# Nanobody variants against a DUF6968 domain-containing protein

The target is a DUF6968 domain-containing protein from Alphaproteobacteria.

Target sequence: MSDEIFIERIFESSDESITARFFRPTLAPGGEYQCRWVILWPARVQQLRAFGSDGVQALMLAMKSAHTELMESDLYKSGKLTYADQYDLDLPPSWGEGQLYVPPEPDGI

Starting nanobody, numbered sequentially along the chain: QVQLQESGGGLVQAGGSLRLSCAASGSISSLDYVGWYRQAPGKEREFVAAIYSEGIINYRDSVKGRFTISRDNAKNTVYLQMNSLKPEDTAVYYCAAGDTYFLDDVDYWGQGTQVTVSS

Folding the sequences together gives this model.
Amino acid sequence: MSDEIFIERIFESSDESITARFFRPTLAPGGEYQCRWVILWPARVQQLRAFGSDGVQALMLAMKSAHTELMESDLYKSGKLTYADQYDLDLPPSWGEGQLYVPPEPDGI
Amino acid sequence: QVQLQESGGGLVQAGGSLRLSCAASGSISSLDYVGWYRQAPGKEREFVAAIYSEGIINYRDSVKGRFTISRDNAKNTVYLQMNSLKPEDTAVYYCAAGDTYFLDDVDYWGQGTQVTVSS
């Protein structure tokens, strides 16, 4: 049975492409939502999963994890991995935004 | 449906080589991967090697450098060249294929072929 690709992003390194591919979040047997995703490296396929309380959270965590995996690669660390000719891979979190959410400060507390 | 048939297993001395073949009844280029798994007596079936439709290859770490997977799309066949064989490589070797990128999600299994490595 085939996984259904939901979204993907293609990154460039010289004449090669690196693809992050995310599959539709689905309900896992344990009751969490699962987002399965891969990175297609030139020399291997990296396969990973993220879990969230709903499909949106699972997808967001998958994209955050993919961002981390890409930035930890030798290609990125050597300055050879880009998206649209920029080193900012434009995945959450990016643009110096820090954490995805900042809790509201309680008034007068 | 895809049917997979292995061949090439047998008895070999440690340090020796074997070449396994997996013939498929359907086009292997339409599958996301074709690969090899093995199961030793009393152990869980484990991944050995796979070749994806894009040509990317994944190996189990313990066989990397000793085993080579290859594909001949014209013959609809996948091969596993096993060199520098060790007694711990003794297992039933299964051809497998997936219509998925995930190697823990196998859609088609072959019947298996015995590989025995004696010291």

All structures and binding changes described here are computed predictions, not measurements.

## CDR2 and CDR3 against the target's strands

The first mutant, V34M+I56F+D105E, uses the starting nanobody as its template. Binder V34 has no stable contact, I56 rests on target R44 and V45, and D105 forms a salt bridge with target R36 near the like-charged D3. The predicted result is poorer binding. The mutant cannot be placed reliably, so the responsible mutation is unclear. Only a mutant that ranks higher replaces the template.

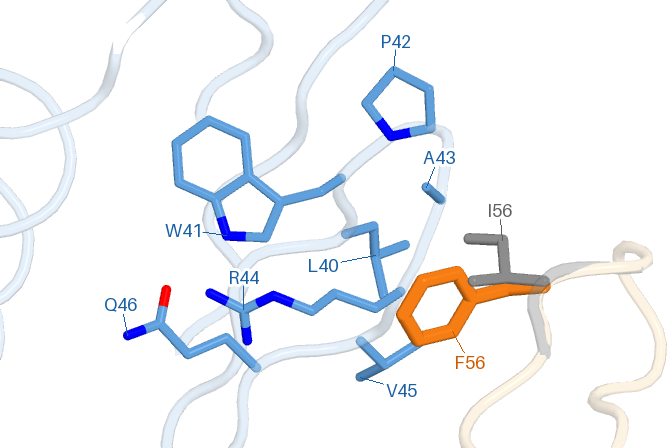
I56F overlaid on the template's pose, with the old side chain gray, the new one orange and target residues, including R44 and V45, blue. Throughout, dashed lines are the polar contacts of just the one model drawn; the description keeps to bonds found in a majority of the models.

Y101A+D107S alters a tyrosine that hydrogen-bonds to target R21 and an aspartate without a steady partner. The binding outlook is likely strongly negative. No dependable pose emerges, but losing the tyrosine side chain is the more plausible cause.

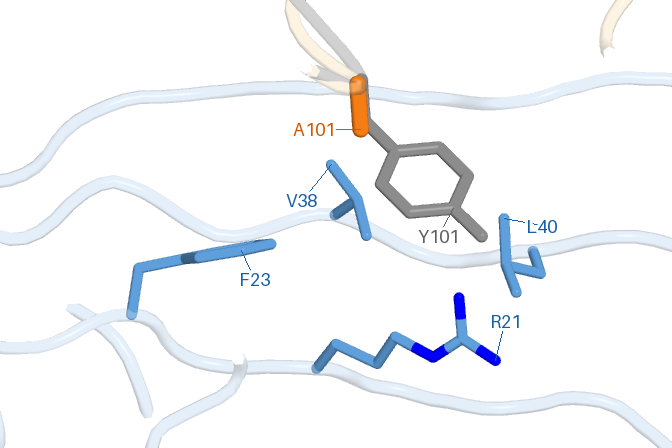
Y101A beside target R21, F23, V38 and L40.

Y101T+L103H changes the same tyrosine along with L103, whose backbone hydrogen-bonds to target Q47. With this pair included, the binder is expected to fall far below the template. The new contacts are uncertain. Threonine may be too short to replace tyrosine, though the histidine could also contribute.

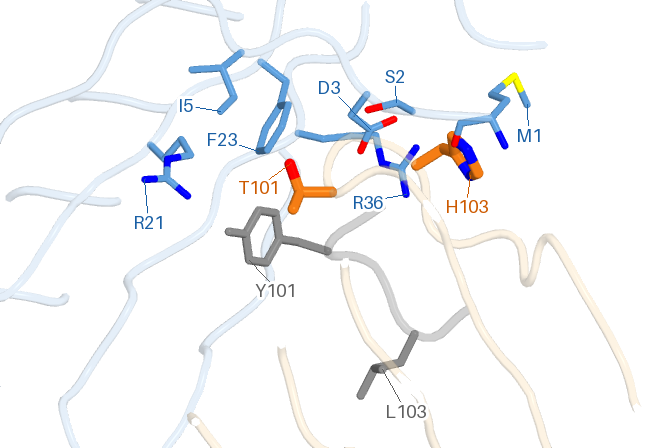
Y101T+L103H on the template's pose, near target D3, R21, F23 and R36.

In Y52L+N58R+F102D, the original Y52 contacts target V45 and Q47, N58 hydrogen-bonds to the V45 backbone, and F102 lies against target D3, F23, R36, W37, V38 and Q47. The model's verdict is much poorer binding. It offers no reliable pose, and the damage could arise in CDR2, CDR3 or both.

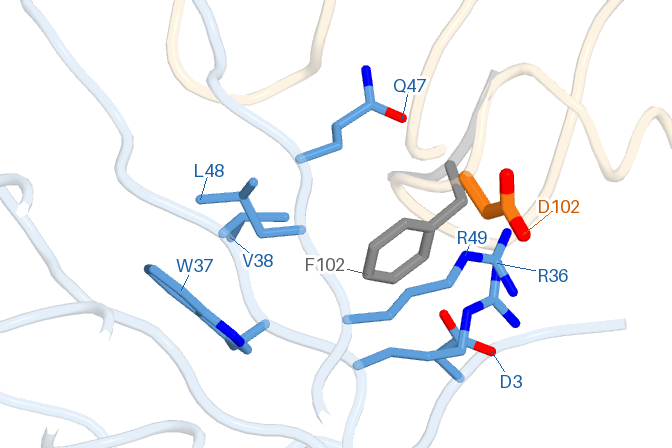
F102D on the template's pose, among target R36, W37, V38 and Q47.

D32L+E54Y+T100V replaces D32, which lacks a stable contact, E54, which pairs with target R21, and T100, which hydrogen-bonds to target D3. The predicted outlook is very unfavorable. Although the geometry is unresolved, tyrosine cannot keep a salt bridge, nor valine a side-chain hydrogen bond, and either loss may matter.

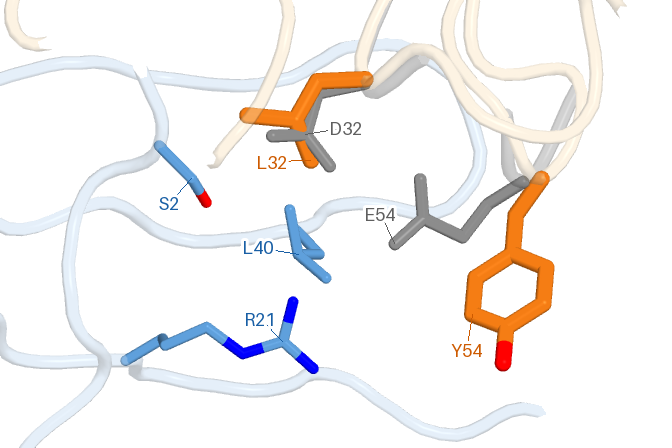
E54Y and D32L on the template's pose, with target S2, R21 and L40.

D104I+D107L removes the aspartate that bridges target R36 and R49, together with the unengaged D107. A binder carrying both mutations is predicted to underperform the template badly. No trustworthy complex results, but taking negative charge from a loop that faces arginines is probably costly.

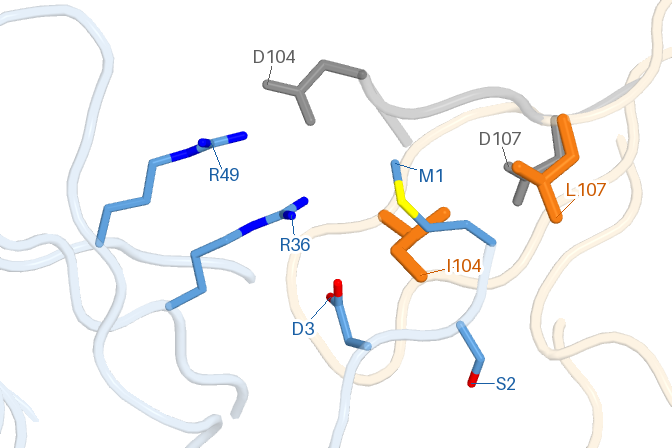
D104I+D107L on the template's pose, with target D3, R36 and R49.

Y52N+Y101L+D104N changes the binder's partners for target V45 and Q47, for R21, and for R36 and R49, respectively. On balance, computed binding is far poorer. Without a dependable pose, the loss of either aromatic ring or of the charge remains a possible explanation.

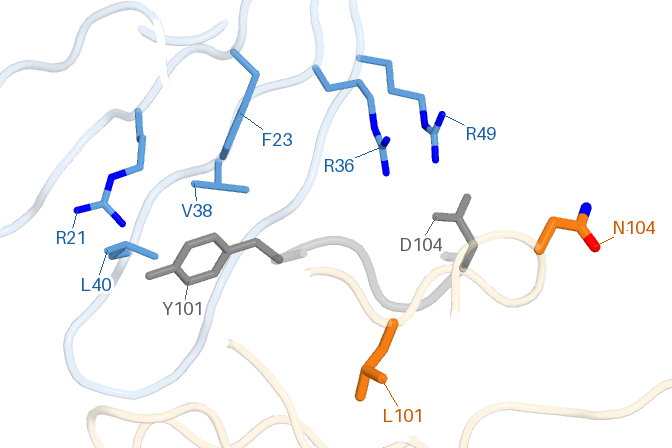
Y101L and D104N on the template's pose, with target R21, F23, R36 and R49.

F102D alone replaces the ring that lies across target F23, R36, W37, V38 and Q47. Its binding outlook is likely very poor. The model cannot settle on a pose, but here a single mutation accounts for the decline. Aspartate presumably covers too little of this patch and is costly to strip of water, even with arginines nearby.

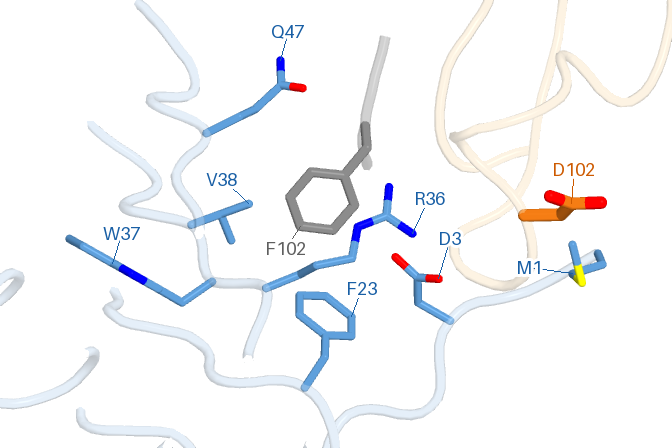
F102D on the template's pose, near target D3, F23, W37 and V38.

F102K+D105K puts lysines in place of that ring and of the D105 carboxylate that pairs with target R36. As long as both are present, the binder is expected to trail far behind the template. The contacts are undetermined, although repulsion from target R36 and R49 could compound the lost aromatic packing.

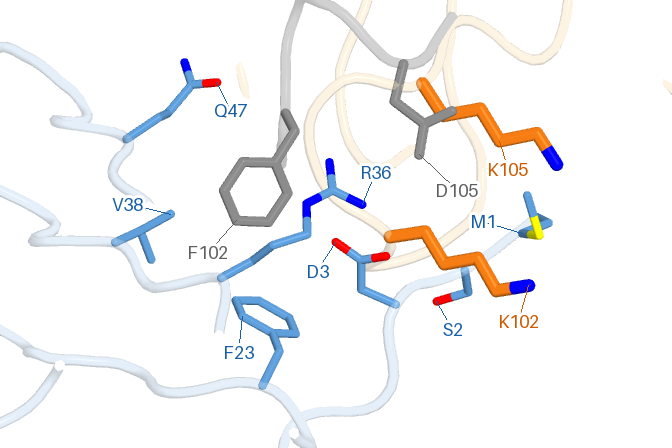
F102K+D105K on the template's pose, with target D3, F23, R36 and V38.

Y52N+N58H is confined to CDR2, where Y52 meets target V45 and Q47, and N58 holds the V45 backbone. The prediction is much weaker binding. No convincing placement is found. Asparagine may lack the bulk to cover V45, and histidine may not reproduce the backbone hydrogen bond.

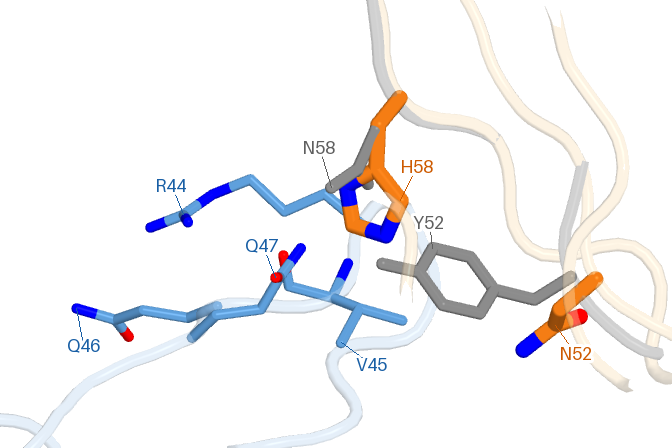
Y52N+N58H on the template's pose, along target R44 to Q47.

## The target's N-terminus and nearby arginines

Y101L+D105T substitutes the binder residues that engage target R21 and R36, respectively. The modelled outlook is sharply negative, and the complex is again ill-defined. Every mutant so far that lacks Y101 fares badly, which suggests that the tyrosine matters, although the lost charge at position 105 may share the blame.

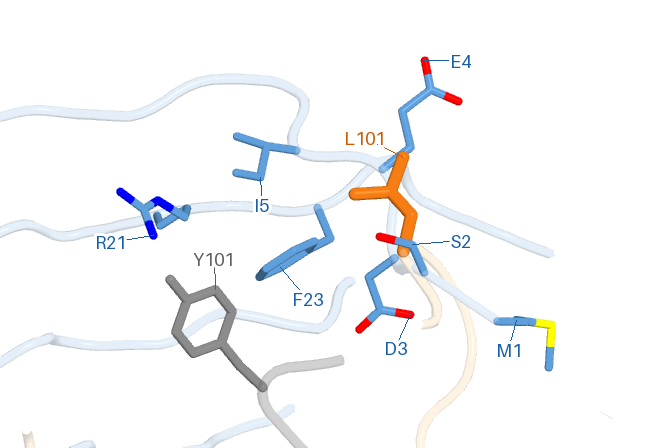
Y101L on the template's pose, near target M1 to I5, R21 and F23.

In I57Q+D99W, the original I57 only grazes target A43 and R44, while D99 rests on target M1 and shares a backbone hydrogen bond with S2. With these mutations, the binder is predicted to underperform the template. Tryptophan might crowd the target's N-terminus, but no reliable pose supports this, and I57Q cannot be excluded.

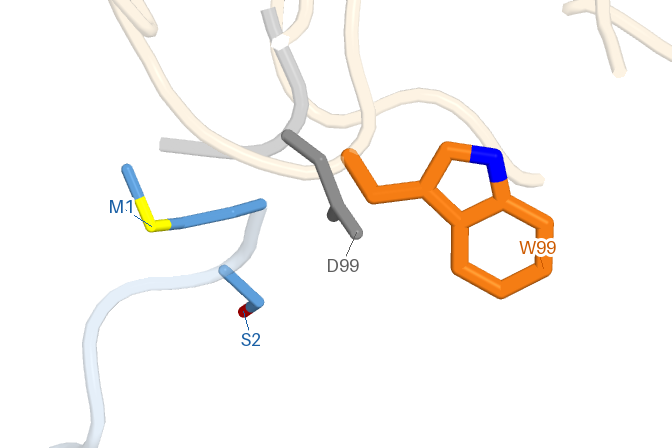
D99W on the template's pose, beside target M1 and S2.

D105E adds one methylene to the acidic side chain that pairs with target R36 close to target D3. The bottom line is improved predicted binding, and this mutant becomes the template. E105 remains near D3 but now forms salt bridges with both R36 and R49, so its longer reach probably explains the gain. The decline of V34M+I56F+D105E therefore seems to stem from V34M, I56F or both.

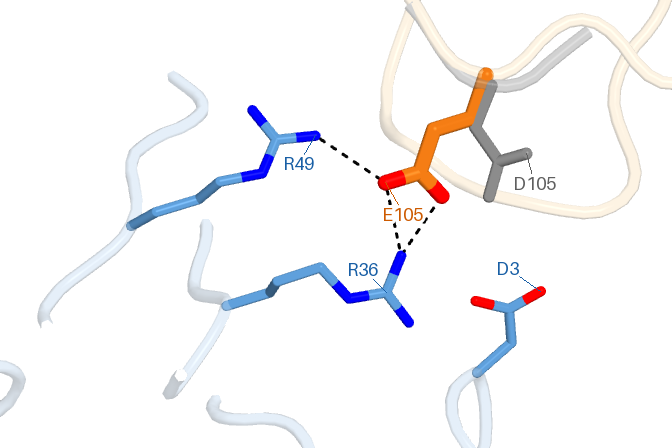
D105E with target D3, R36 and R49.

## CDR1 and the aromatic contacts

L31F+Y33L, made on the template carrying E105, changes two CDR1 residues with no lasting target contact. The binding outlook is likely positive, and both mutations are carried forward. Neither new side chain engages the target steadily, although binder D99 gains packing against target S2. Direct contacts do not explain the result, which may reflect a shift in how the loops sit.

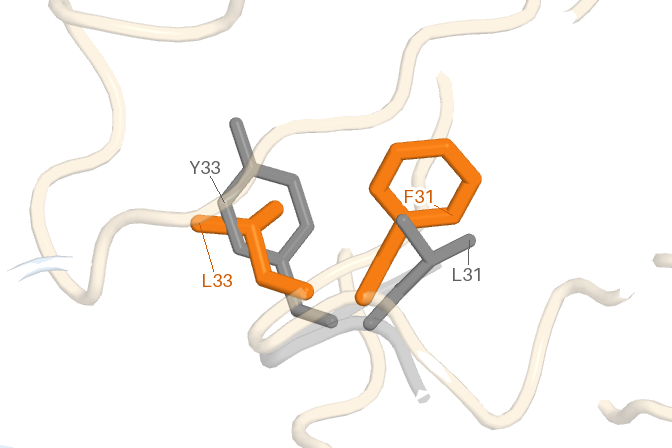
L31F+Y33L, with no target residue close enough to be drawn.

D32I+Y52F+D99N spans all three loops. In the current template, D32 brushes target S2 and D3, Y52 covers V45 and hydrogen-bonds to Q47, and D99 lies against M1 and S2 with a backbone hydrogen bond to D3. With the trio included, the binder is expected to outbind the template, which it replaces.

I32 only skims target D3. F52 keeps V45 but gives up the Q47 bond, and N99 retains S2 and the D3 backbone bond while leaving M1. Binder Y101 gains packing on target V38 and backbone hydrogen bonds to D3 and Q47, as binder L103 loses its bond to Q47. Removing acidic residues near target D3 may ease repulsion and let CDR3 settle closer, but no single mutation can be credited.

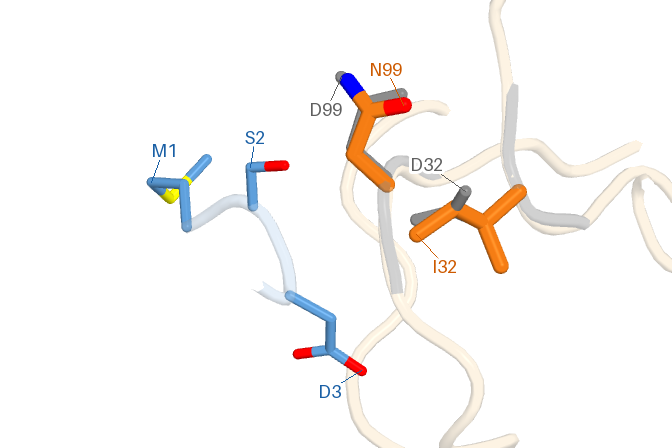
D99N and D32I beside target M1, S2 and D3.

Y101T+E105D shortens two CDR3 side chains. In the template, Y101 hydrogen-bonds to target R21, lies on F23, V38 and L40, and bonds through its backbone to D3 and Q47, while E105 bridges target R36 and R49. The net prediction is far poorer binding, so the template stands.

T101 keeps only the V38 packing and the Q47 backbone bond, and D105 pairs only with R36. Binder F102 also loses target R49. Binder N58 now touches target R44 and L103 regains its Q47 bond, apparently without compensating. Both shortened side chains probably contribute to the loss.

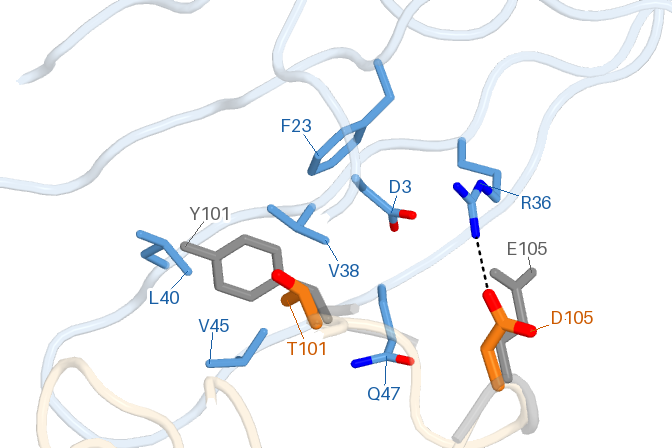
Y101T+E105D with target F23, R36, V38, L40 and Q47.

## The interface as a whole

The highest-ranked variant is L31F+D32I+Y33L+Y52F+D99N+D105E. It is predicted to bind far better than the starting nanobody, with moderate confidence in its modelled interface.

Final sequence: QVQLQESGGGLVQAGGSLRLSCAASGSISSFILVGWYRQAPGKEREFVAAIFSEGIINYRDSVKGRFTISRDNAKNTVYLQMNSLKPEDTAVYYCAAGNTYFLDEVDYWGQGTQVTVSS

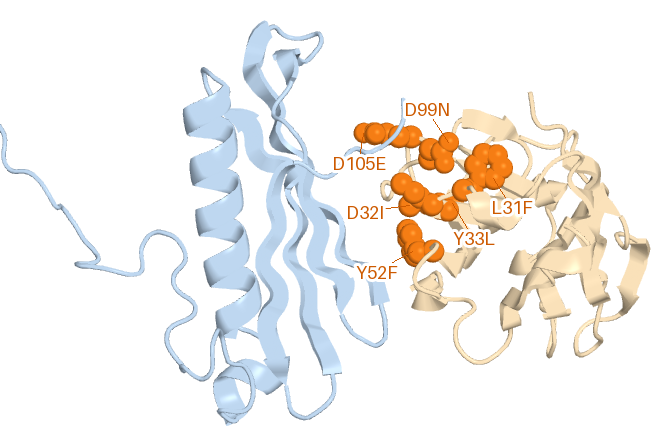
The final complex, with the target pale blue, the binder pale orange and side chains that differ from the start as orange spheres.

The predictions favor an aromatic center in CDR3, with binder Y101 covering target F23, V38 and L40 while bonding to R21, and F102 lying across the strands around V38 and Q47. The evidence is most direct for F102, since Y101 is only ever mutated alongside other residues. Around this center they favor acids facing the target's arginines: E54 for R21, D104 for R49, and glutamate over aspartate at 105 to reach both R36 and R49.

In CDR2, the preferred design covers target V45 with I56 and an aromatic ring at 52, whose hydroxyl appears dispensable, while N58 bonds to the V45 backbone. Near target D3, it keeps the T100 hydroxyl and carries neutral residues at 32 and 99. The F31 and L33 pair seems to help indirectly. The predictions argue against charged residues at 102 and, on the evidence of combined mutations, against smaller, nonaromatic side chains at 52 or 101 and the loss of negative charge at 54, 104 or 105.